A nanobody against a DUF2004 domain-containing protein

The site on this DUF2004 domain-containing protein posed a problem of mixed chemistry. Its helices, strands and loops placed greasy side chains, including methionine, leucine and phenylalanine, among many acidic ones. A binder had to cover the nonpolar patches without leaving the neighboring carboxylates stripped of water and short of partners. All the complexes described here were modeled, and every binding outcome is a prediction drawn from them, with nothing measured.

The target sequence: MINNLSIVENIEEAETQALHFGLDVTGMDPDSVIMKVNEYIVLNAITKPVPETNSIQIELSDILTLRNEITDFIAEYRVLNILAGESKRYIVLCKLEDEHNDSYDLLFYVLDDNNNLELLTADEWPDVEKLYEEQV

The starting binder, a 115-residue nanobody: EVQLVESGGGLVQAGESLRLSCAASGSIDSILFMGWYRQPPGKQREGVAAINWFGVKEYAESVKGRFAISKANAKNTVYLQMNSLRPEDTAVYYCKVATTEGDYWGQGTQVTVSS

In silico complex, binder last:
């Protein structure tokens, strides 16, 4: 579950979230920062539809049906990778419809003990990127 | 304050087409996306199609290939072209405009598809 994701309304909130998530906004004007942060939030706001099904084991190549909590769209995602960090697990997803395209977005999340998805923080990205590249 | 005017619903037979329109007016400076949601009889509201301000489109799996969303850039108007309609597309369709200050919903328009 991605709790507390919400659209940012002003430059102060946007800069706070950009720092938290590790988004590079260097040199951007305030309106562009707000839009970049909000696009990131909207793109990445996927979550499981029902928490009580969270006990089901998620495995590599599974197809997950997830809801975007900001847009309310439901779509299918392919589990491309499950990464074992020192104390956390991470999951890499792509939208199922895109998996055979020449390029597609990779979506990275912390996978908690209840199989809920949480966005990575800036501090987590370097380790996750290294883990991901070691498996490719 | 954002006002939404929806139009284009109605009764059609399976296989026919309809085009929905949603025009936004008022304080619309910070639109993040516009889209269509539907509530089938006795079911929860679900997303159908959305378009962000860059023109990137998203569709529910059940309507891909049949429905097309578009936006008239200068008019703050979003359209939903619904082709090859099926009885399961029967629902009240709502326009949504999401802004940095909040979400706005249209009044809903009935689409009924008979066999």
């Amino acid at each position: 579950m991605i709790n507390n994701l919400s659209i940012v309304e002003n430059i102060e909130e946007a800069e706070t979230q950009a720092l938290h998530f590790g988004l590079d906004v260097t040199g951007m004007d305030p309106d562009s920062v707000i839009m970049k942060v909000n696009e990131y939030i909207v793109l990445n706001a996927i979550t499981k539809p029902v928490p009580e099904t969270n006990s089901i084991q998620i495995e590599l190549s599974d197809i997950l049906t997830l809801r975007n909590e900001i847009t309310d769209f439901i779509a299918e995602y392919r589990v491309l990778n499950i990464l074992a960090g020192e104390s956390k697990r991470y999951i890499v997803l792509c939208k199922l419809e895109d998996e055979h395209n020449d390029s597609y977005d990779l979506l990275f999340y912390v996978l908690d003990d209840n199989n809920n998805l949480e966005l990575l923080t800036a501090d987590e990205w370097p380790d996750v990127e290294k883990l991901y590249e070691e498996q490719v | 304050e954002v006002q939404l005017v929806e139009s284009g619903g109605g009764l059609v037979q399976a296989g026919e087409s309809l085009r929905l329109s949603c025009a936004a007016s008022g304080s619309i400076d910070s639109i993040l996306f516009m889209g269509w949601y539907r509530q089938p009889p006795g079911k929860q509201r679900e997303g159908v199609a959305a378009i962000n301000w860059f023109g990137v489109k998203e569709y529910a799996e059940s309507v891909k290939g049949r429905f097309a969303i578009s936006k008239a850039n200068a008019k703050n108007t979003v359209y939903l072209q619904m082709n090859s309609l099926r009885p399961e597309d029967t629902a009240v369709y709502y326009c949504k405009v999401a802004t940095t200050e909040g979400d706005y919903w249209g009044q809903g328009t009935q689409v009924t598809v008979s066999s």

Residues are numbered sequentially along each chain, with no antibody numbering scheme. In the starting model, the binder's CDR1 placed L32 against target I7, M35 and N38, and F33 against target T71. In CDR2, W53 and F54 lay on the helix carrying target M35 and E39. The binder's Y37, A50 and E58 gathered around target F73, on a strand, while Y37 also hydrogen-bonded to the backbone of target T71. A script chose the replacements, and each design was built on and compared with the best so far, the incumbent.

The first design, F33P+F54L+E58K, scored below the starting nanobody and yielded no reliable pose. Binder F33 had rested on target T71, F54 on target E39, and E58 on target F73, with a salt bridge to target K95. Lysine at 58 would turn that attraction into repulsion, a plausible cost, though two aromatic rings were removed at the same time.

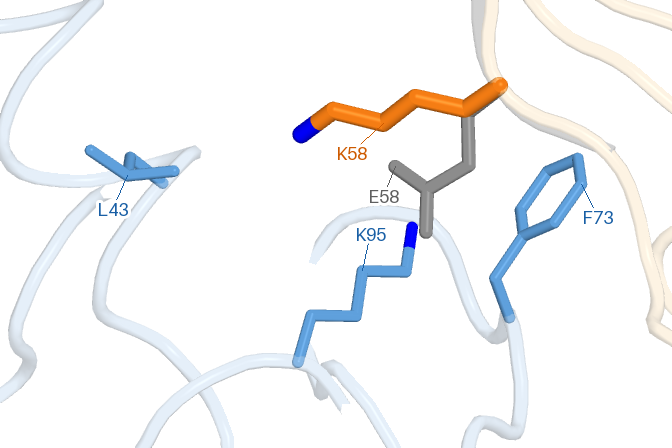
E58K near target L43, F73 and K95, with the variant laid onto the earlier pose, the old side chain in gray, the new one in orange and target residues in blue. Here and below, any dashes link polar atoms that lie close in one sampled model; the text goes by what most predictions agree on, which may be fewer bonds.

With S30K+F54P, predicted binding was much stronger. In CDR1, S30 had lacked a steady partner, whereas K30 formed a salt bridge with target D31 and lay against target M35. Lysine suits such a spot, with a charged tip on a greasy stem. Binder P54 kept the contact with target E39 and may have stiffened CDR2. Elsewhere, binder F33 reached target V42 and K64 settled against target E97, while W53 left target M35. The credit could not be divided between the two replacements, and both entered the new incumbent.

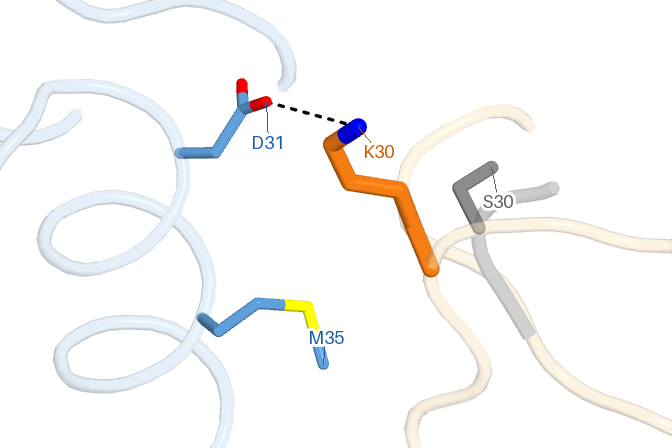
S30K with target D31 and M35.

N52V+E58W+T99W was expected to reduce affinity sharply, and the model could not place it with confidence. Binder N52 had only grazed target L43, and T99, in CDR3, target I7. Tryptophan at 58 gave up the charge that paired with target K95, and either new indole may have been too bulky.

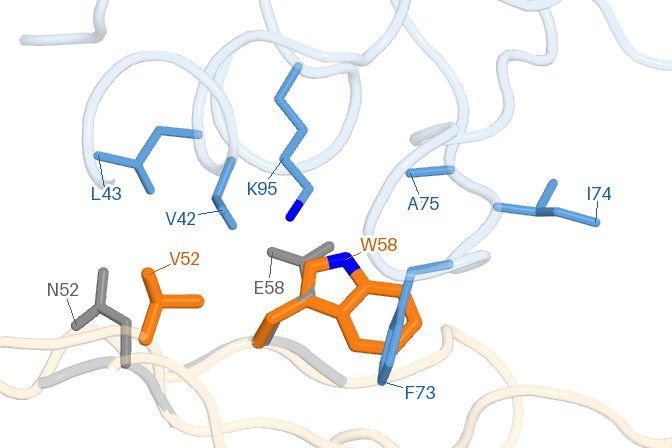
E58W and N52V laid onto the earlier pose, near target V42, L43, F73 and K95.

E58L+T99R+T100S also scored far below the incumbent, with no dependable pose. Leucine could in principle cover target F73 but could not pair with target K95. Binder T99 had brushed target I7, and T100 had lightly met a patch including target I7, V8, E9 and M35, so the CDR3 replacements may have contributed too.

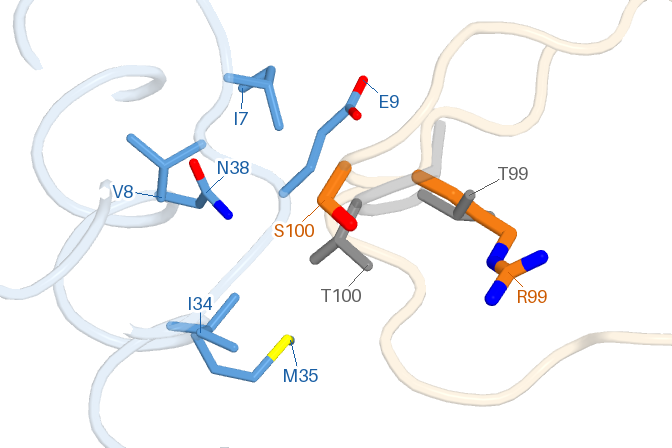
T100S and T99R laid onto the earlier pose, near target I7, V8, E9, I34, M35 and N38.

The single replacement W53P gave weaker predicted binding. Neither tryptophan nor proline at this CDR2 position held a steady target contact, but the neighboring P54 lost its hold on target E39. Consecutive prolines restrict a backbone severely, and in this version of the loop they probably favored a less suitable shape.

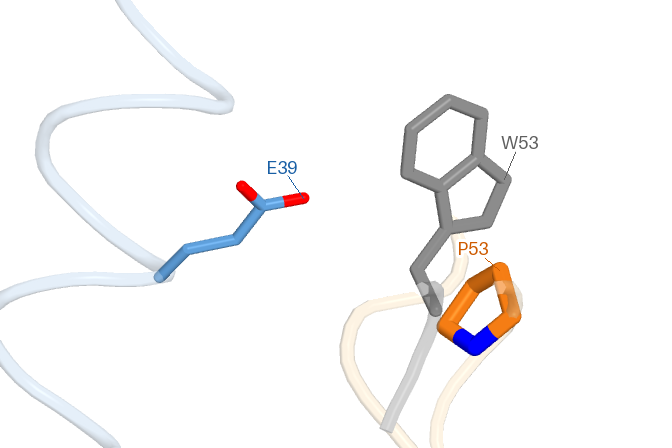
W53P with target E39.

Y59R+T99L scored below the incumbent. Arginine at binder position 59 skimmed target F73 just as tyrosine had, and L99 lost the faint touch that threonine had made with target I7. Such small contact changes did not explain the result.

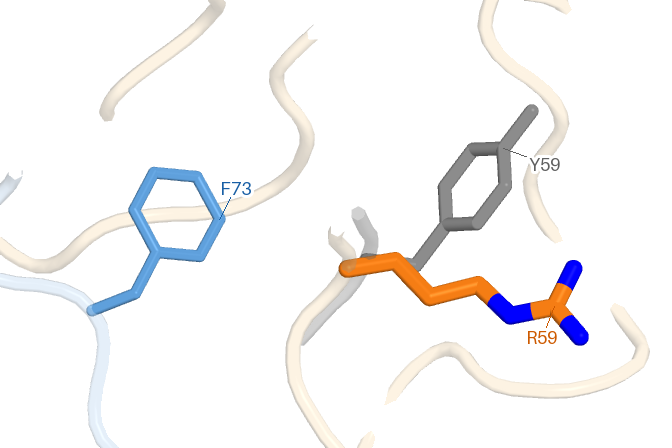
Y59R with target F73.

N52T+V56G+Y59I, all in CDR2, was expected to enhance affinity. Where binder N52 had merely grazed target L43, T52 packed against both L43 and E39 and hydrogen-bonded to E39. V56 had had no steady partner, but G56 offered its backbone to the same target glutamate, perhaps because glycine allows turns that valine resists. I59 stayed marginal to target F73. Binder W53 and P54 now both met target M35, while K30 and L32 left it and K30 lost its salt bridge to target D31. Giving the carboxylate polar partners was a likely benefit, though no replacement was isolated here. All three were carried forward.

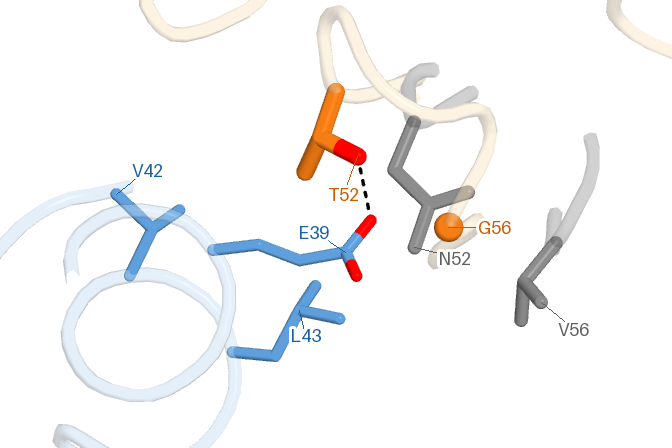
N52T and V56G with target E39, V42 and L43.

Predicted binding was far weaker for L32A+G56L+E101R. The shortened binder residue 32 kept target I7 but no longer reached target N38. L56 found target L43 but gave up the backbone hydrogen bond to target E39, and binder T52 lost E39 as well, while P54 left target M35. Position 101 in CDR3 had no steady contact before or after. Binder K30 regained target D31 and M35, which apparently could not make up for the losses.

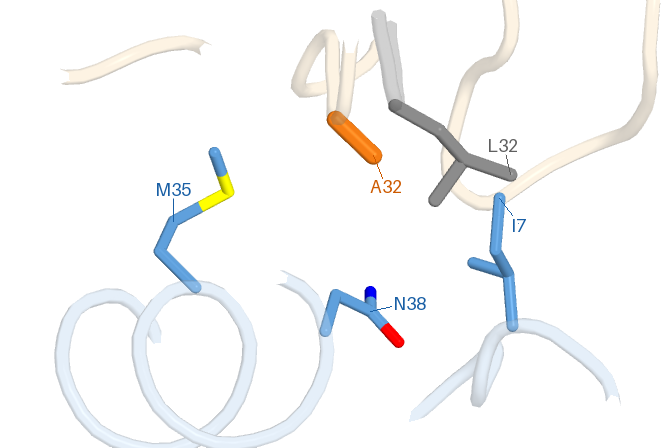
L32A with target I7, M35 and N38.

T52S alone scored far below the incumbent. Serine kept the hydroxyl and lacked only a methyl group, yet it held none of threonine's contacts with target E39 and L43. Binder G56 also lost its bond to E39, P54 left target M35 and K64 eased off target E97, although L32 regained M35. The branched side chain probably both supplied packing and aimed the hydroxyl, steadying the loop around it.

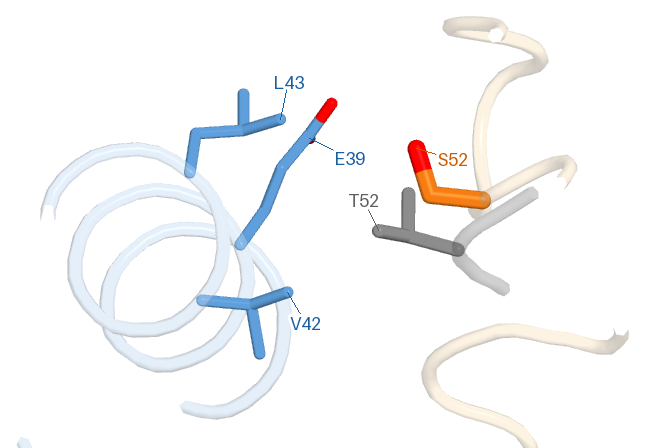
T52S with target E39, V42 and L43.

For W53Y+G55P+T100P, predicted binding was much weaker and no trustworthy pose emerged. Binder W53 had covered target M35, G55 had sat at the edge of target E39, and T100 had leaned on target E9. Proline has no backbone NH and little freedom, so it could have distorted either loop, but the cause remained unresolved.

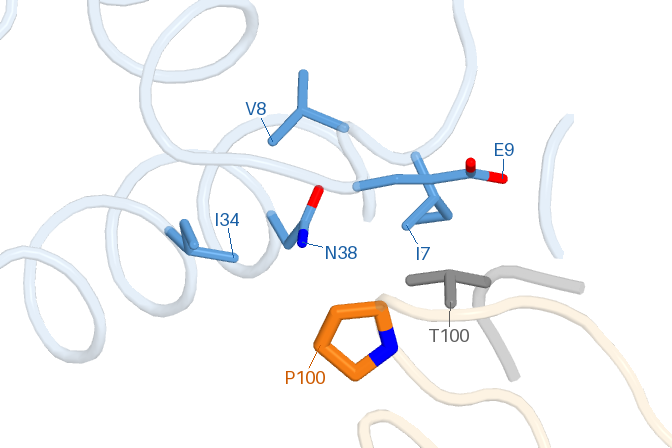
T100P laid onto the earlier pose, near target I7, V8, E9, I34 and N38.

E58D+I59E+K96T was expected to reduce affinity greatly, and its placement was likewise uncertain. Aspartate kept the charge at binder position 58 but shortened the reach toward target F73 and K95. E59 replaced a light nonpolar touch on F73 with another acid facing an acidic target. Binder K96, in CDR3, had only brushed target I70.

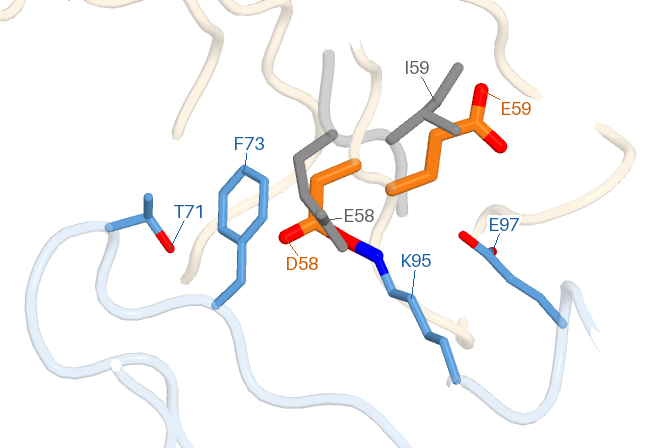
E58D and I59E laid onto the earlier pose, near target T71, F73, K95 and E97.

W53I+E58V fell far below the incumbent, again without a convincing pose. It removed the binder's indole from target M35 and its glutamate from target F73 and K95. Valine offered neither glutamate's length nor its charge, although the effect of I53 could not be separated out.

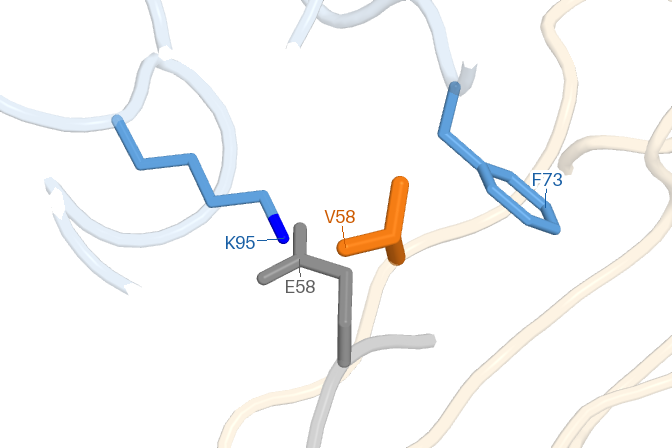
E58V laid onto the earlier pose, near target F73 and K95.

Predicted binding was weaker with P54I+G55L+E101Y. Binder I54 added target S32 and K36 to proline's contacts, and L55 spread over target K36, E39, Y40 and L43. The binder's backbone at 53, 54 and 55 hydrogen-bonded to target E39, while Y101 found no steady partner. But the pose shifted: binder L32 traded target I7 for I2, Y37 left target F73, and W53 left target M35. Richer contact along the helix seemed to come at the expense of the fit elsewhere.

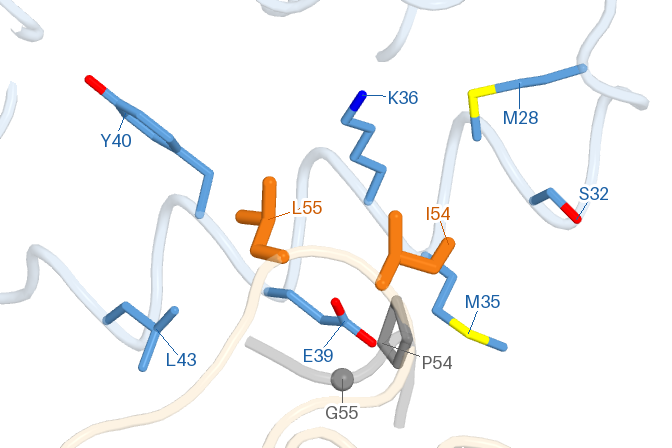
P54I and G55L with target S32, M35, K36, E39, Y40 and L43.

T52H scored below the incumbent. The imidazole only skirted target V42, L43 and T71 and did not reproduce threonine's hydrogen bond to target E39. Binder G56 lost E39 too, and W53 and P54 left target M35, while K30 returned to target D31 and M35. Histidine can donate a hydrogen bond, but its size and geometry seemed ill suited to this space.

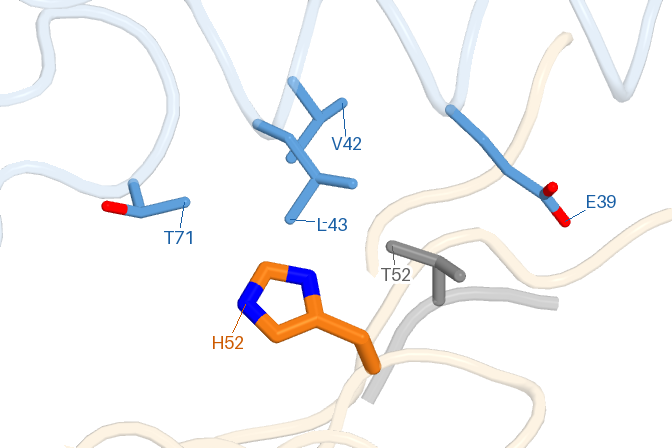
T52H with target E39, V42, L43 and T71.

W53P, tried again on the current loop, gave stronger predicted binding and became the incumbent. Proline lay against target M35 as tryptophan had, so the contacts alone did not explain the gain. The same replacement had been unfavorable before T52, G56 and I59 arrived. With those in place, its rigidity may have reinforced a loop shape that already fitted the helix.

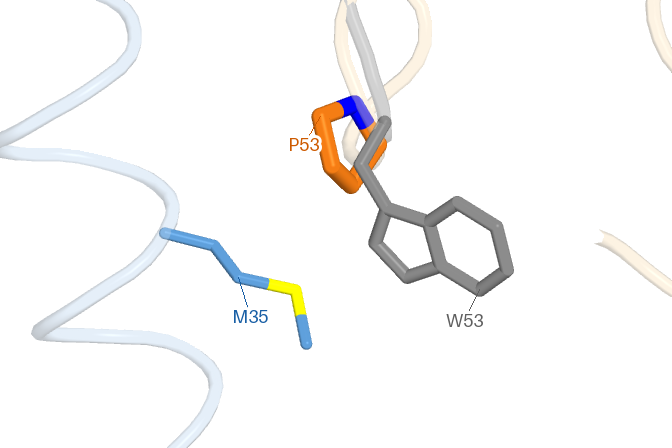
W53P with target M35.

L32E+P53N was expected to reduce affinity substantially. Binder E32 held neither of leucine's contacts with target I7 and N38, and N53 did not retain target M35. The pose moved, costing binder E58 a hydrogen bond to target T71 and K64 a salt bridge to target D98. Both replacements put polar groups where nonpolar ones had packed, a likely reason for the loss.

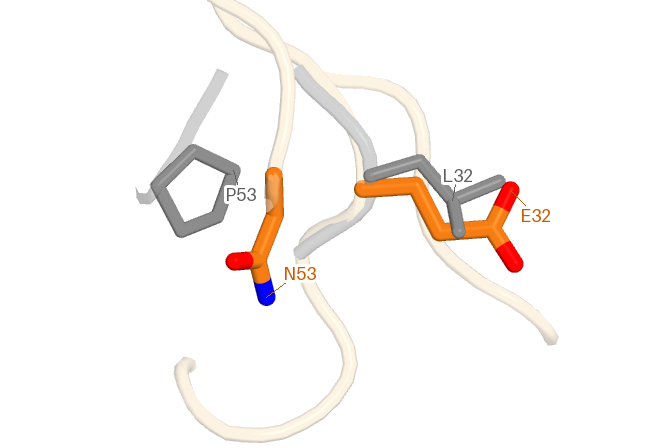
L32E and P53N, with the old binder laid onto the new pose and no target residue close enough to be drawn.

The best design overall was therefore S30K+N52T+W53P+F54P+V56G+Y59I, which scored far above the starting nanobody and had a confidently modeled interface.

Its sequence: EVQLVESGGGLVQAGESLRLSCAASGSIDKILFMGWYRQPPGKQREGVAAITPPGGKEIAESVKGRFAISKANAKNTVYLQMNSLRPEDTAVYYCKVATTEGDYWGQGTQVTVSS

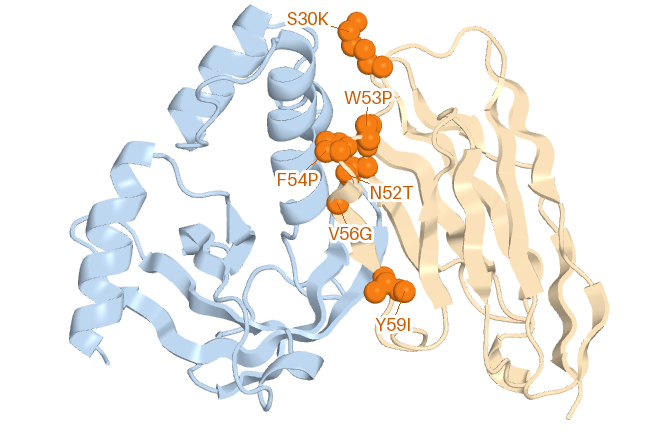
The whole final complex, with the target in pale blue, the binder in pale orange and side chains that differ from the start as orange spheres.

The predictions favored a compact CDR2 fitted to the helix bearing target M35, E39 and L43. Binder position 52 had the clearest preference, for threonine, whose hydroxyl could serve E39 while its methyl added packing; serine and histidine both did worse. The favored loop also had glycine at 56, bonding to E39 through its backbone, and prolines at 53 and 54 over M35, although P53 helped only in the remodeled loop. K30 and I59 were retained without steady final contacts, so their own value remained uncertain.

Beyond that loop, the best model used nonpolar L32 against target I7 and N38, aromatic F33 against target V42 and T71, and Y37, A50 and E58 around target F73, with Y37 and E58 also hydrogen-bonding to T71. Binder T100 rested on target E9, and the positive K64 paired with target E97 and D98. Binder E61 and E101 still sat near like charges, and no design isolated either. The predictions argued for keeping glutamate at 58, since every design that replaced it lacked a reliable pose, though each carried other replacements as well. They also suggested avoiding a shortened or charged residue at 32, and bulk at 54 to 56 that gains local contact while loosening the rest of the interface.